How can a binder grip a surface where greasy side chains lie among charged and polar ones? It must cover the former without stranding the latter away from water. The target here, a Roadblock/LAMTOR2 domain-containing protein from Parabasalia, poses this problem across helix, strand and loop residues.

Target sequence: MEENFQESLRSLERQAFVRYSTVVDKNGYSISSSGEATKATAAYVREVHNCAREIFPTEDSIKIVIEGTKNAVTIGEQNDFLVGIQVIKELY

Starting nanobody: QVQLVESGGGLVQPRGSLRLSCAASGFTSSIFIMSWYRQAPGKEREMVSTIFLDLNLTNYSDSVKGRFTISRDNAKNTVYLHMNSLKPEDTAVYYCNAFVVFGSPWGQGTQVTVSS

Backbone model:
Amino acid sequence: MEENFQESLRSLERQAFVRYSTVVDKNGYSISSSGEATKATAAYVREVHNCAREIFPTEDSIKIVIEGTKNAVTIGEQNDFLVGIQVIKELY
Amino acid sequence: QVQLVESGGGLVQPRGSLRLSCAASGFTSSIFIMSWYRQAPGKEREMVSTIFLDLNLTNYSDSVKGRFTISRDNAKNTVYLHMNSLKPEDTAVYYCNAFVVFGSPWGQGTQVTVSS
Repeated sequence: MEENFQESLRSLERQAFVRYSTVVDKNGYSISSSGEATKATAAYVREVHNCAREIFPTEDSIKIVIEGTKNAVTIGEQNDFLVGIQVIKELY
Repeated sequence: QVQLVESGGGLVQPRGSLRLSCAASGFTSSIFIMSWYRQAPGKEREMVSTIFLDLNLTNYSDSVKGRFTISRDNAKNTVYLHMNSLKPEDTAVYYCNAFVVFGSPWGQGTQVTVSS
């Protein structure tokens, strides 16, 4: 099992205007993060996924995309963790 | 747990075109981002293009903007690099990379040679 989350997340800071990335455990704690992520960010990622799981209680996995005009967030499951990534959508 | 296979490289004349393919297999639902990189002899590996799969957002290095296009097959875990207006400077081994939290696998690479 590869435990080098911080190096993987740090590579994202150079791609496509990533504002943050975070790996979040079952309790809402960040175990690794990059960019503008804070402890509040990890809590929001977990809470949003909790809501989605209540909507889809039996799906094998859930992936969430929140797309605004200028920003987007993707939240996905990876093993027992959640991964949240926010990007700035740039036309140039 | 995720495996990548590149294909489509070859020898091409300047101003020619090629399409590279990167097929992902294994636990592909964990992939967030796929990218193309290249490495020319004696140079460091550099990013060419990136796609955020769930957002269909793309990014390109300045050296390939307007000439290369990254795309994906929605029904398969495959991304393509459409290379047009090829120059001798594009000669390199092209690598596919997938971002997953538990390691970001690389393919074995495919050689692109633009003869001058």

All structures and binding effects below come from computation, not experiment. Numbering runs sequentially along each chain, with no antibody scheme. Substitutions are always in the binder, and each step is compared with the incumbent, the best design so far.

Step 1. What does F99N do in CDR3?

Prediction: Binding is about unchanged, and the incumbent stays. Phenylalanine lies against the target's helical S8 and L12 and strand residue I85. The smaller, polar asparagine keeps only L12, so the other contacts seem dispensable at this stage.

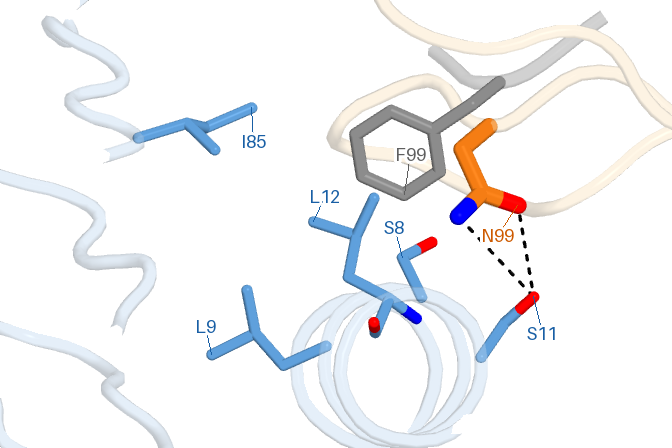
F99N near target S8, L12 and I85, with the old side chain gray, the new one orange and target residues blue. The close-ups each come from a single predicted structure, whose polar contacts are dashed; the text follows the consensus of the predictions, so the two can differ.

Step 2. How does V101I fare in CDR3?

Prediction: Computed binding holds level, so valine stays. Both residues touch target F5, V23, Q78 and V83 and hydrogen-bond to Q78 through their backbone. Isoleucine adds a backbone bond to S8 without evident benefit.

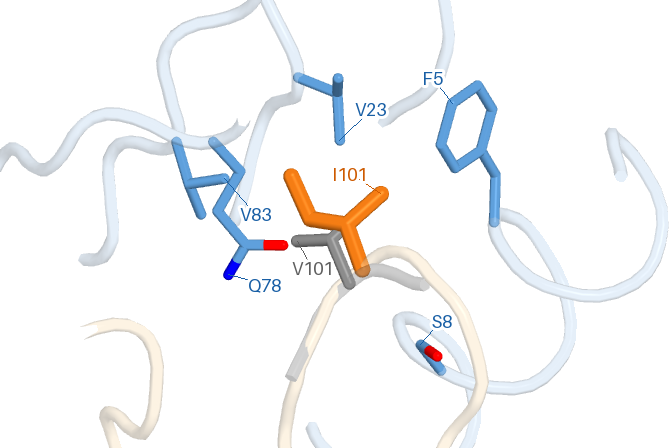
V101I with target F5, S8, V23, Q78 and V83.

Step 3. What follows from L55V in CDR2 with F102H in CDR3?

Prediction: The pair is computed to be neutral and is not kept. Valine preserves leucine's contact with target A72. Histidine retains F5 and hydrogen-bonds to N79, perhaps offsetting the loss of phenylalanine's contacts with M1, Q78 and F81.

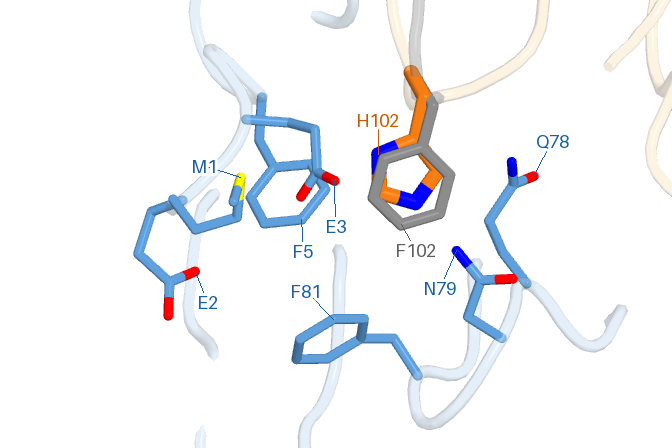
F102H with target M1, F5, Q78, N79 and F81.

Step 4. What about D54S and N59V, both in CDR2?

Prediction: The variant is predicted to bind worse and is dropped. It cannot be placed reliably on the target. In the incumbent, D54 forms a salt bridge with target K63, while N59 only grazes A16. Losing the charge is the likelier cause, though the substitutions are not separated.

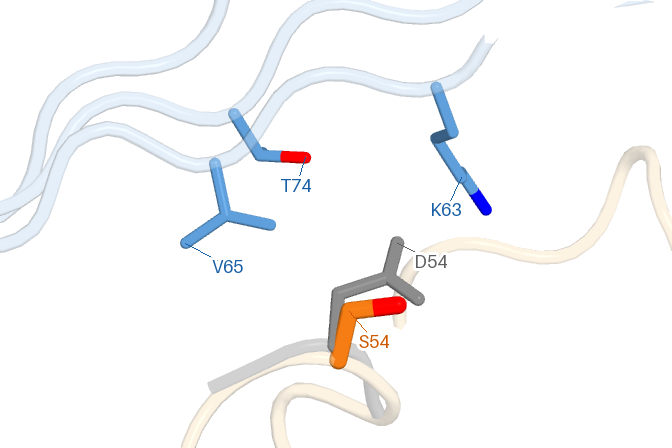
D54S laid onto the earlier pose, with target K63, V65 and T74.

Step 5. What does N59S do alone?

Prediction: Modelled binding is much the same, and asparagine stays. Serine trades the marginal A16 contact for one with the target's loop residue F17, suggesting some latitude here.

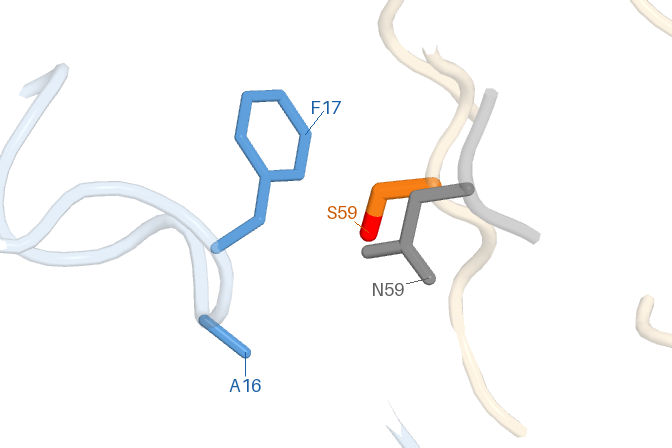
N59S with target A16 and F17.

Step 6. How do L55D, F99L and F102Y fare together?

Prediction: The combination is computed to be unfavorable and is set aside. No dependable pose emerges. Aspartate would put a charge where leucine meets target A72, and the other substitutions alter rings that touch L12 and F5. Blame cannot be assigned to any one.

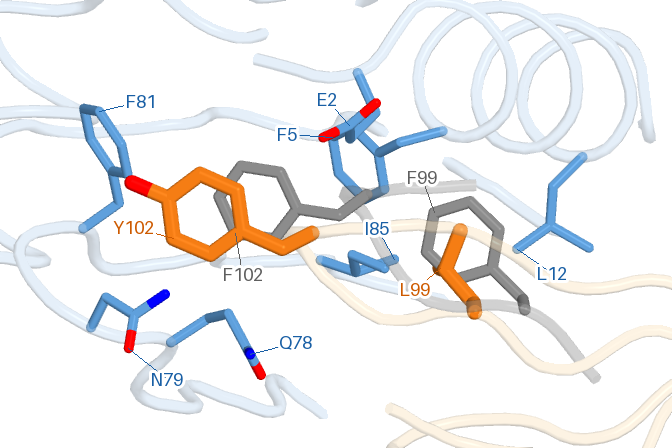
F99L and F102Y with target F5, L12, Q78, F81 and I85.

Step 7. What does S30T do in CDR1?

Prediction: Computed binding scarcely moves, so serine remains. Threonine keeps the backbone hydrogen bond to target Q78, touches K63 and bonds to the E77 backbone. Binder S29 loses its backbone bond to K63, which may cancel the gains.

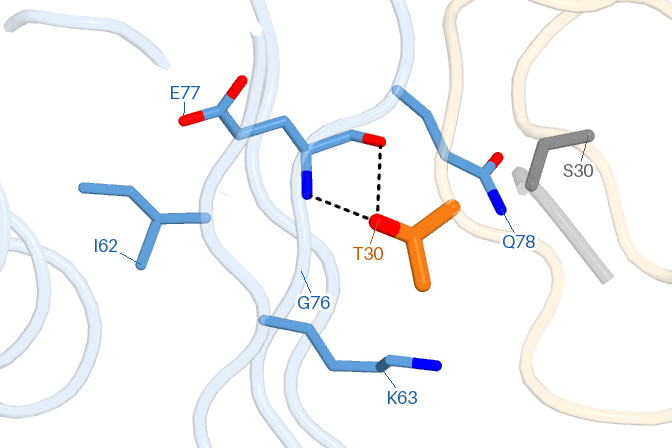
S30T with target K63, E77 and Q78.

Step 8. What happens with L55S?

Prediction: Predicted binding is weaker, and leucine stays. The pose becomes uncertain. Alongside the tolerated valine and the unfavorable aspartate combination, this suggests that the spot beside target A72 prefers a hydrophobic side chain.

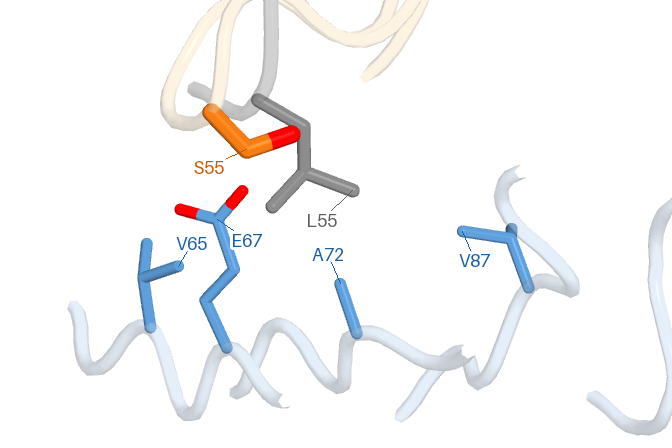
L55S with target V65, E67, A72 and V87.

Step 9. How does S29F fare in CDR1?

Prediction: The substitution is computed to be favorable and joins the incumbent. Serine offers just a backbone hydrogen bond to target K63. Phenylalanine keeps it and lays a ring along the S61, I62 and K63 loop, plausibly burying more nonpolar surface.

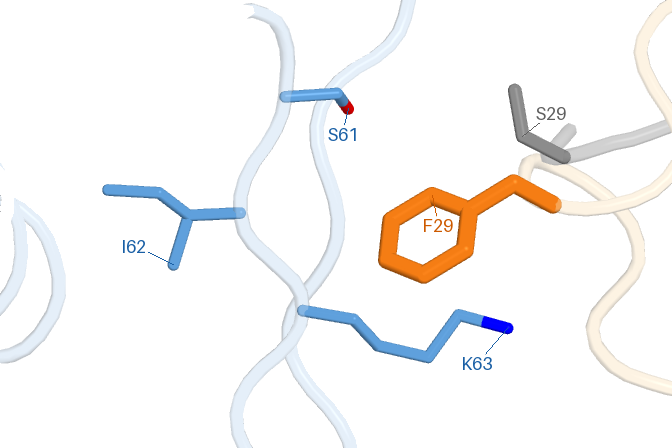
S29F with target S61, I62 and K63.

Step 10. What comes of I33L in CDR1 with N56G and L57W in CDR2?

Prediction: This design is predicted to bind better, and all three carry forward. Leucine 57 touches target V87 and K89; the broader tryptophan also reaches E67, K70, N71, A72 and I88. Binder residue 33 moves from skimming L12 and I85 to meeting F17, while position 56 has no lasting contact either way. Tryptophan's spread is an attractive explanation, but it is not isolated.

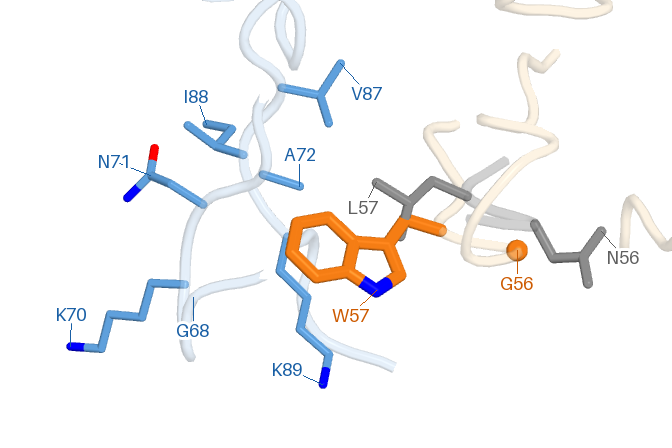
L57W and N56G with target K70, N71, A72, V87, I88 and K89.

Step 11. What does V101S do?

Prediction: Predicted binding weakens, so valine stays. Serine hydrogen-bonds to the target's E77 backbone but gives up valine's contacts with F5 and V83 and its backbone bond to S8. In this setting, the new bond apparently does not repay the losses.

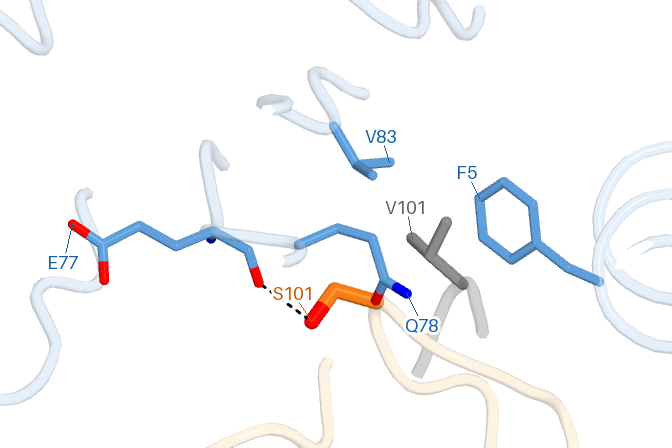
V101S, with the old binder laid onto the new pose, near target F5, E77, Q78 and V83.

Step 12. How does F52T fare in CDR2?

Prediction: Predicted binding is stronger, making this the incumbent. Threonine keeps phenylalanine's contacts with target F17 and V87 but loses T74, and binder L33 shifts from F17 to L12. These contacts do not explain the gain, though a smaller residue may ease crowding.

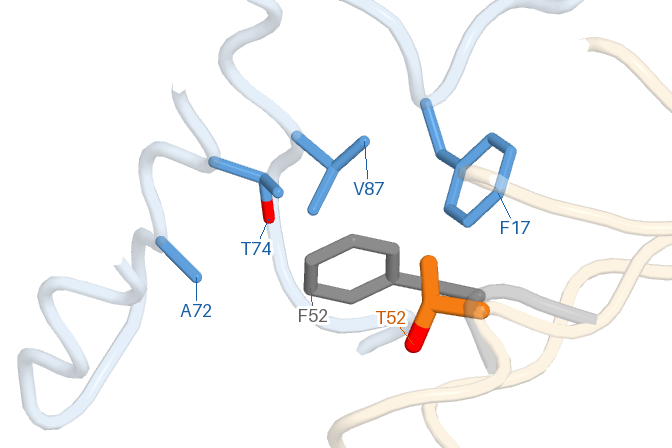
F52T with target F17, T74 and V87.

Step 13. What about V100G together with V101S?

Prediction: The pair is computed to be favorable and is kept. Position 100 remains marginal to the interface. Residue 101 leaves target F5 and V23 to rest against G76, E77 and V83, bonding to the E77 backbone. Glycine may let the loop seat serine better than in step 11, but F52T has also arrived since then, so the credit is uncertain.

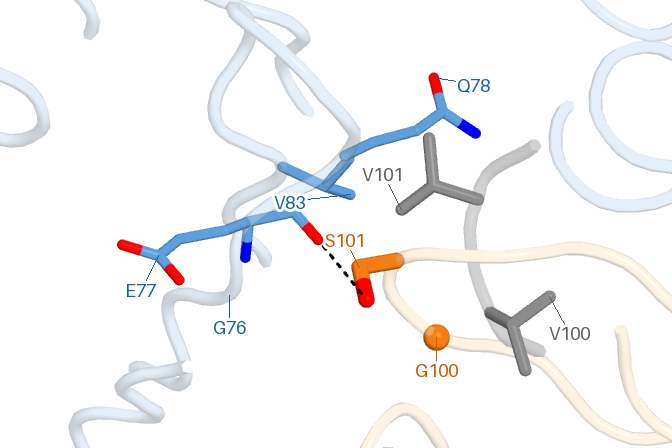
V100G and V101S, with the old binder laid onto the new pose, near target G76, E77, Q78 and V83.

Step 14. What happens when G56N restores the original residue?

Prediction: The variant is predicted to bind far worse, so glycine stays. Neither residue holds a steady contact with the target, yet binder W57 loses K70, M47 loses Q15, and Y37 loses its bond to the S11 backbone. The effect looks indirect: the remodelled CDR2 may need a backbone shape that glycine adopts more easily.

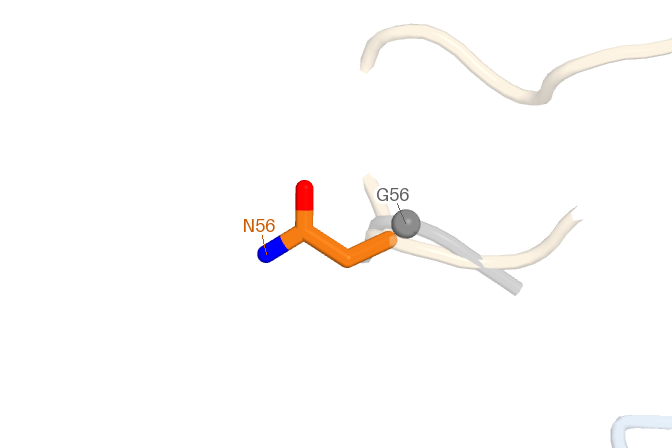
G56N, with no target residue close enough to be drawn.

Step 15. What does W57E do?

Prediction: Predicted binding is much weaker, and tryptophan remains. The model finds no trustworthy placement. Glutamate probably cannot replace the ring's cover over target A72, V87 and I88, and its charge could repel E67 despite the lysines nearby.

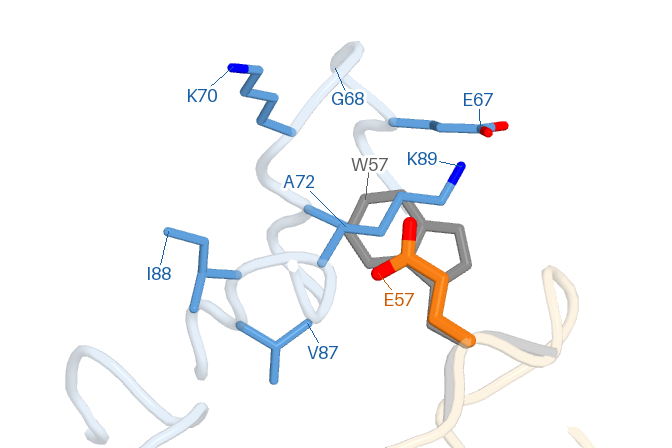
W57E laid onto the earlier pose, with target E67, K70, A72, V87, I88 and K89.

Step 16. How does F32V fare in CDR1?

Prediction: It is computed to be strongly unfavorable and is discarded. Phenylalanine spans target K63 and strand residues T74, I75, G76, V83 and I85. Valine reaches only T74 and I85, suggesting that hydrophobicity without size is insufficient here.

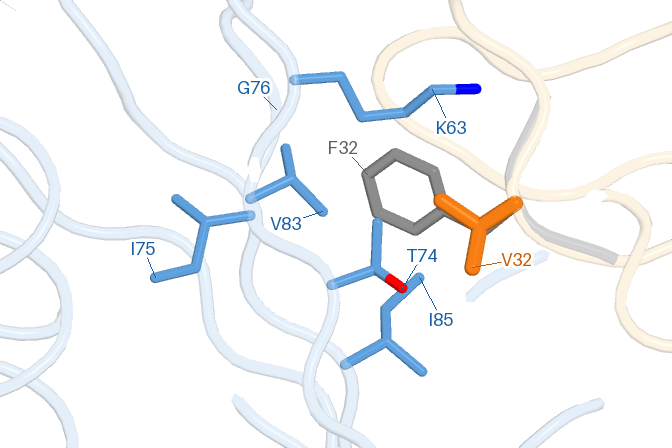
F32V with target K63, T74, I75, G76, V83 and I85.

Step 17. What follows from L55Y?

Prediction: The design is predicted to bind better and becomes the incumbent. Leucine now touches target V65 and E67; tyrosine extends to A72 and K89 too. A nonpolar ring with a polar tip plausibly suits this mixed patch. Elsewhere, binder M47 and W57 gain F17 contacts while hydrogen bonds to Q15 disappear.

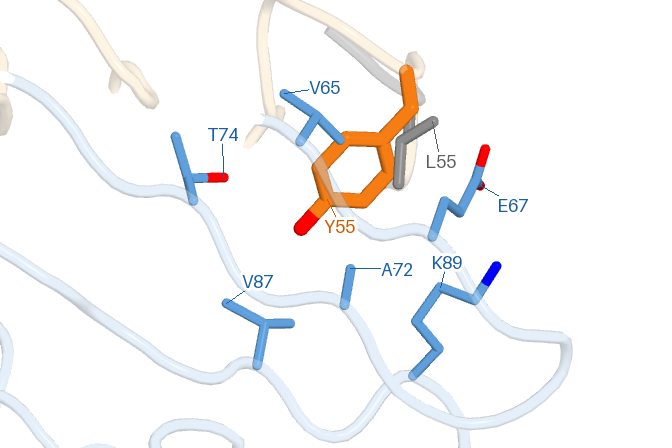
L55Y with target V65, E67, A72 and K89.

Step 18. What does D54V do?

Prediction: Predicted binding falls sharply, so aspartate stays. No reliable pose remains. Aspartate touches target V65 and pairs with K63, a salt bridge valine cannot make. This single substitution supports the suspicion raised in step 4.

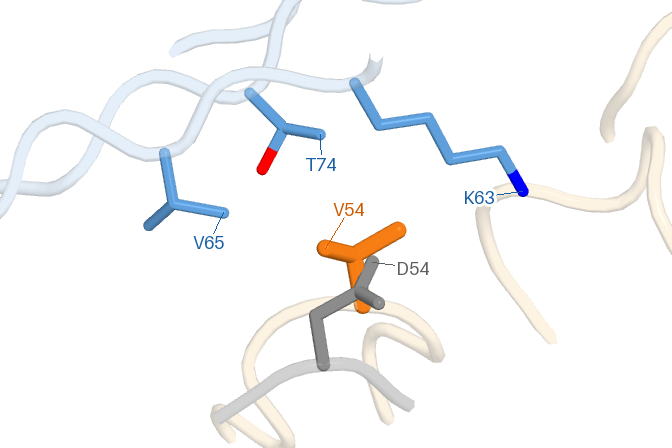
D54V with target K63, V65 and T74.

Step 19. What happens with Y55V?

Prediction: The variant is predicted to bind much worse, and tyrosine is retained. Valine keeps target E67 and A72 but misses V65 and K89, while binder W57 loses F17 and its bond to the K89 backbone. Valine was tolerated in step 3, but against leucine in a different design; here it seems too short to do tyrosine's work.

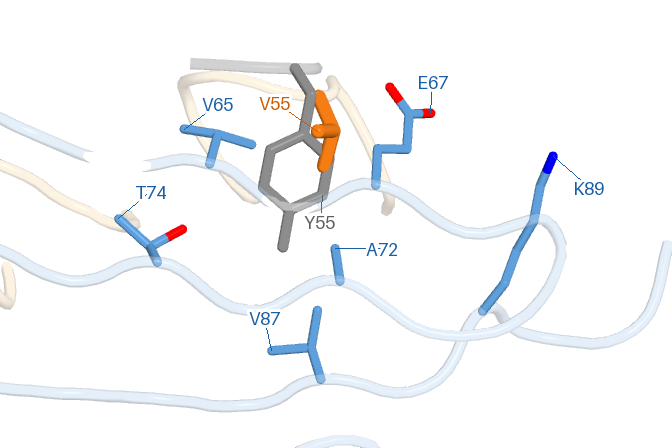
Y55V with target V65, E67, A72 and K89.

The best design overall is the incumbent from step 17, carrying S29F, I33L, F52T, L55Y, N56G, L57W, V100G and V101S. Its modelled interface is confident, and it is predicted to bind far better than the start.

Final sequence: QVQLVESGGGLVQPRGSLRLSCAASGFTFSIFLMSWYRQAPGKEREMVSTITLDYGWTNYSDSVKGRFTISRDNAKNTVYLHMNSLKPEDTAVYYCNAFGSFGSPWGQGTQVTVSS

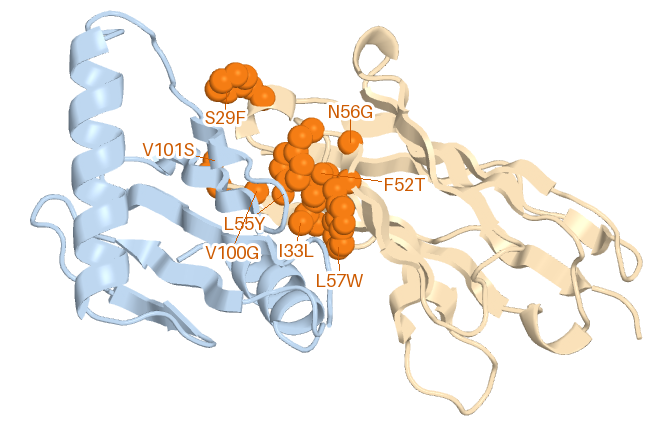
The final complex, with the target pale blue, the binder pale orange and side chains that differ from the start as orange spheres.

What does this target want from a binder? The predictions favor aromatic side chains spread over its strands and adjoining loops: F29 along target residues 61 to 63, F32 across T74 to G76, V83 and I85, Y55 between V65 and K89, and W57 against F17, V87 and K89. They also favor an acidic residue at binder position 54, paired with target K63.

Elsewhere, smaller residues are preferred: threonine at binder 52, glycine at 56, and serine at 101 when accompanied by G100 and T52. Binder F99 covers the target's helix in the final model, although it tolerated replacement early on, as did positions 30, 59 and 102. The predictions argue against removing the charge at 54, shrinking 32, putting a small residue at 55 or glutamate at 57, and assuming that a position without contacts, such as 56, is free to change.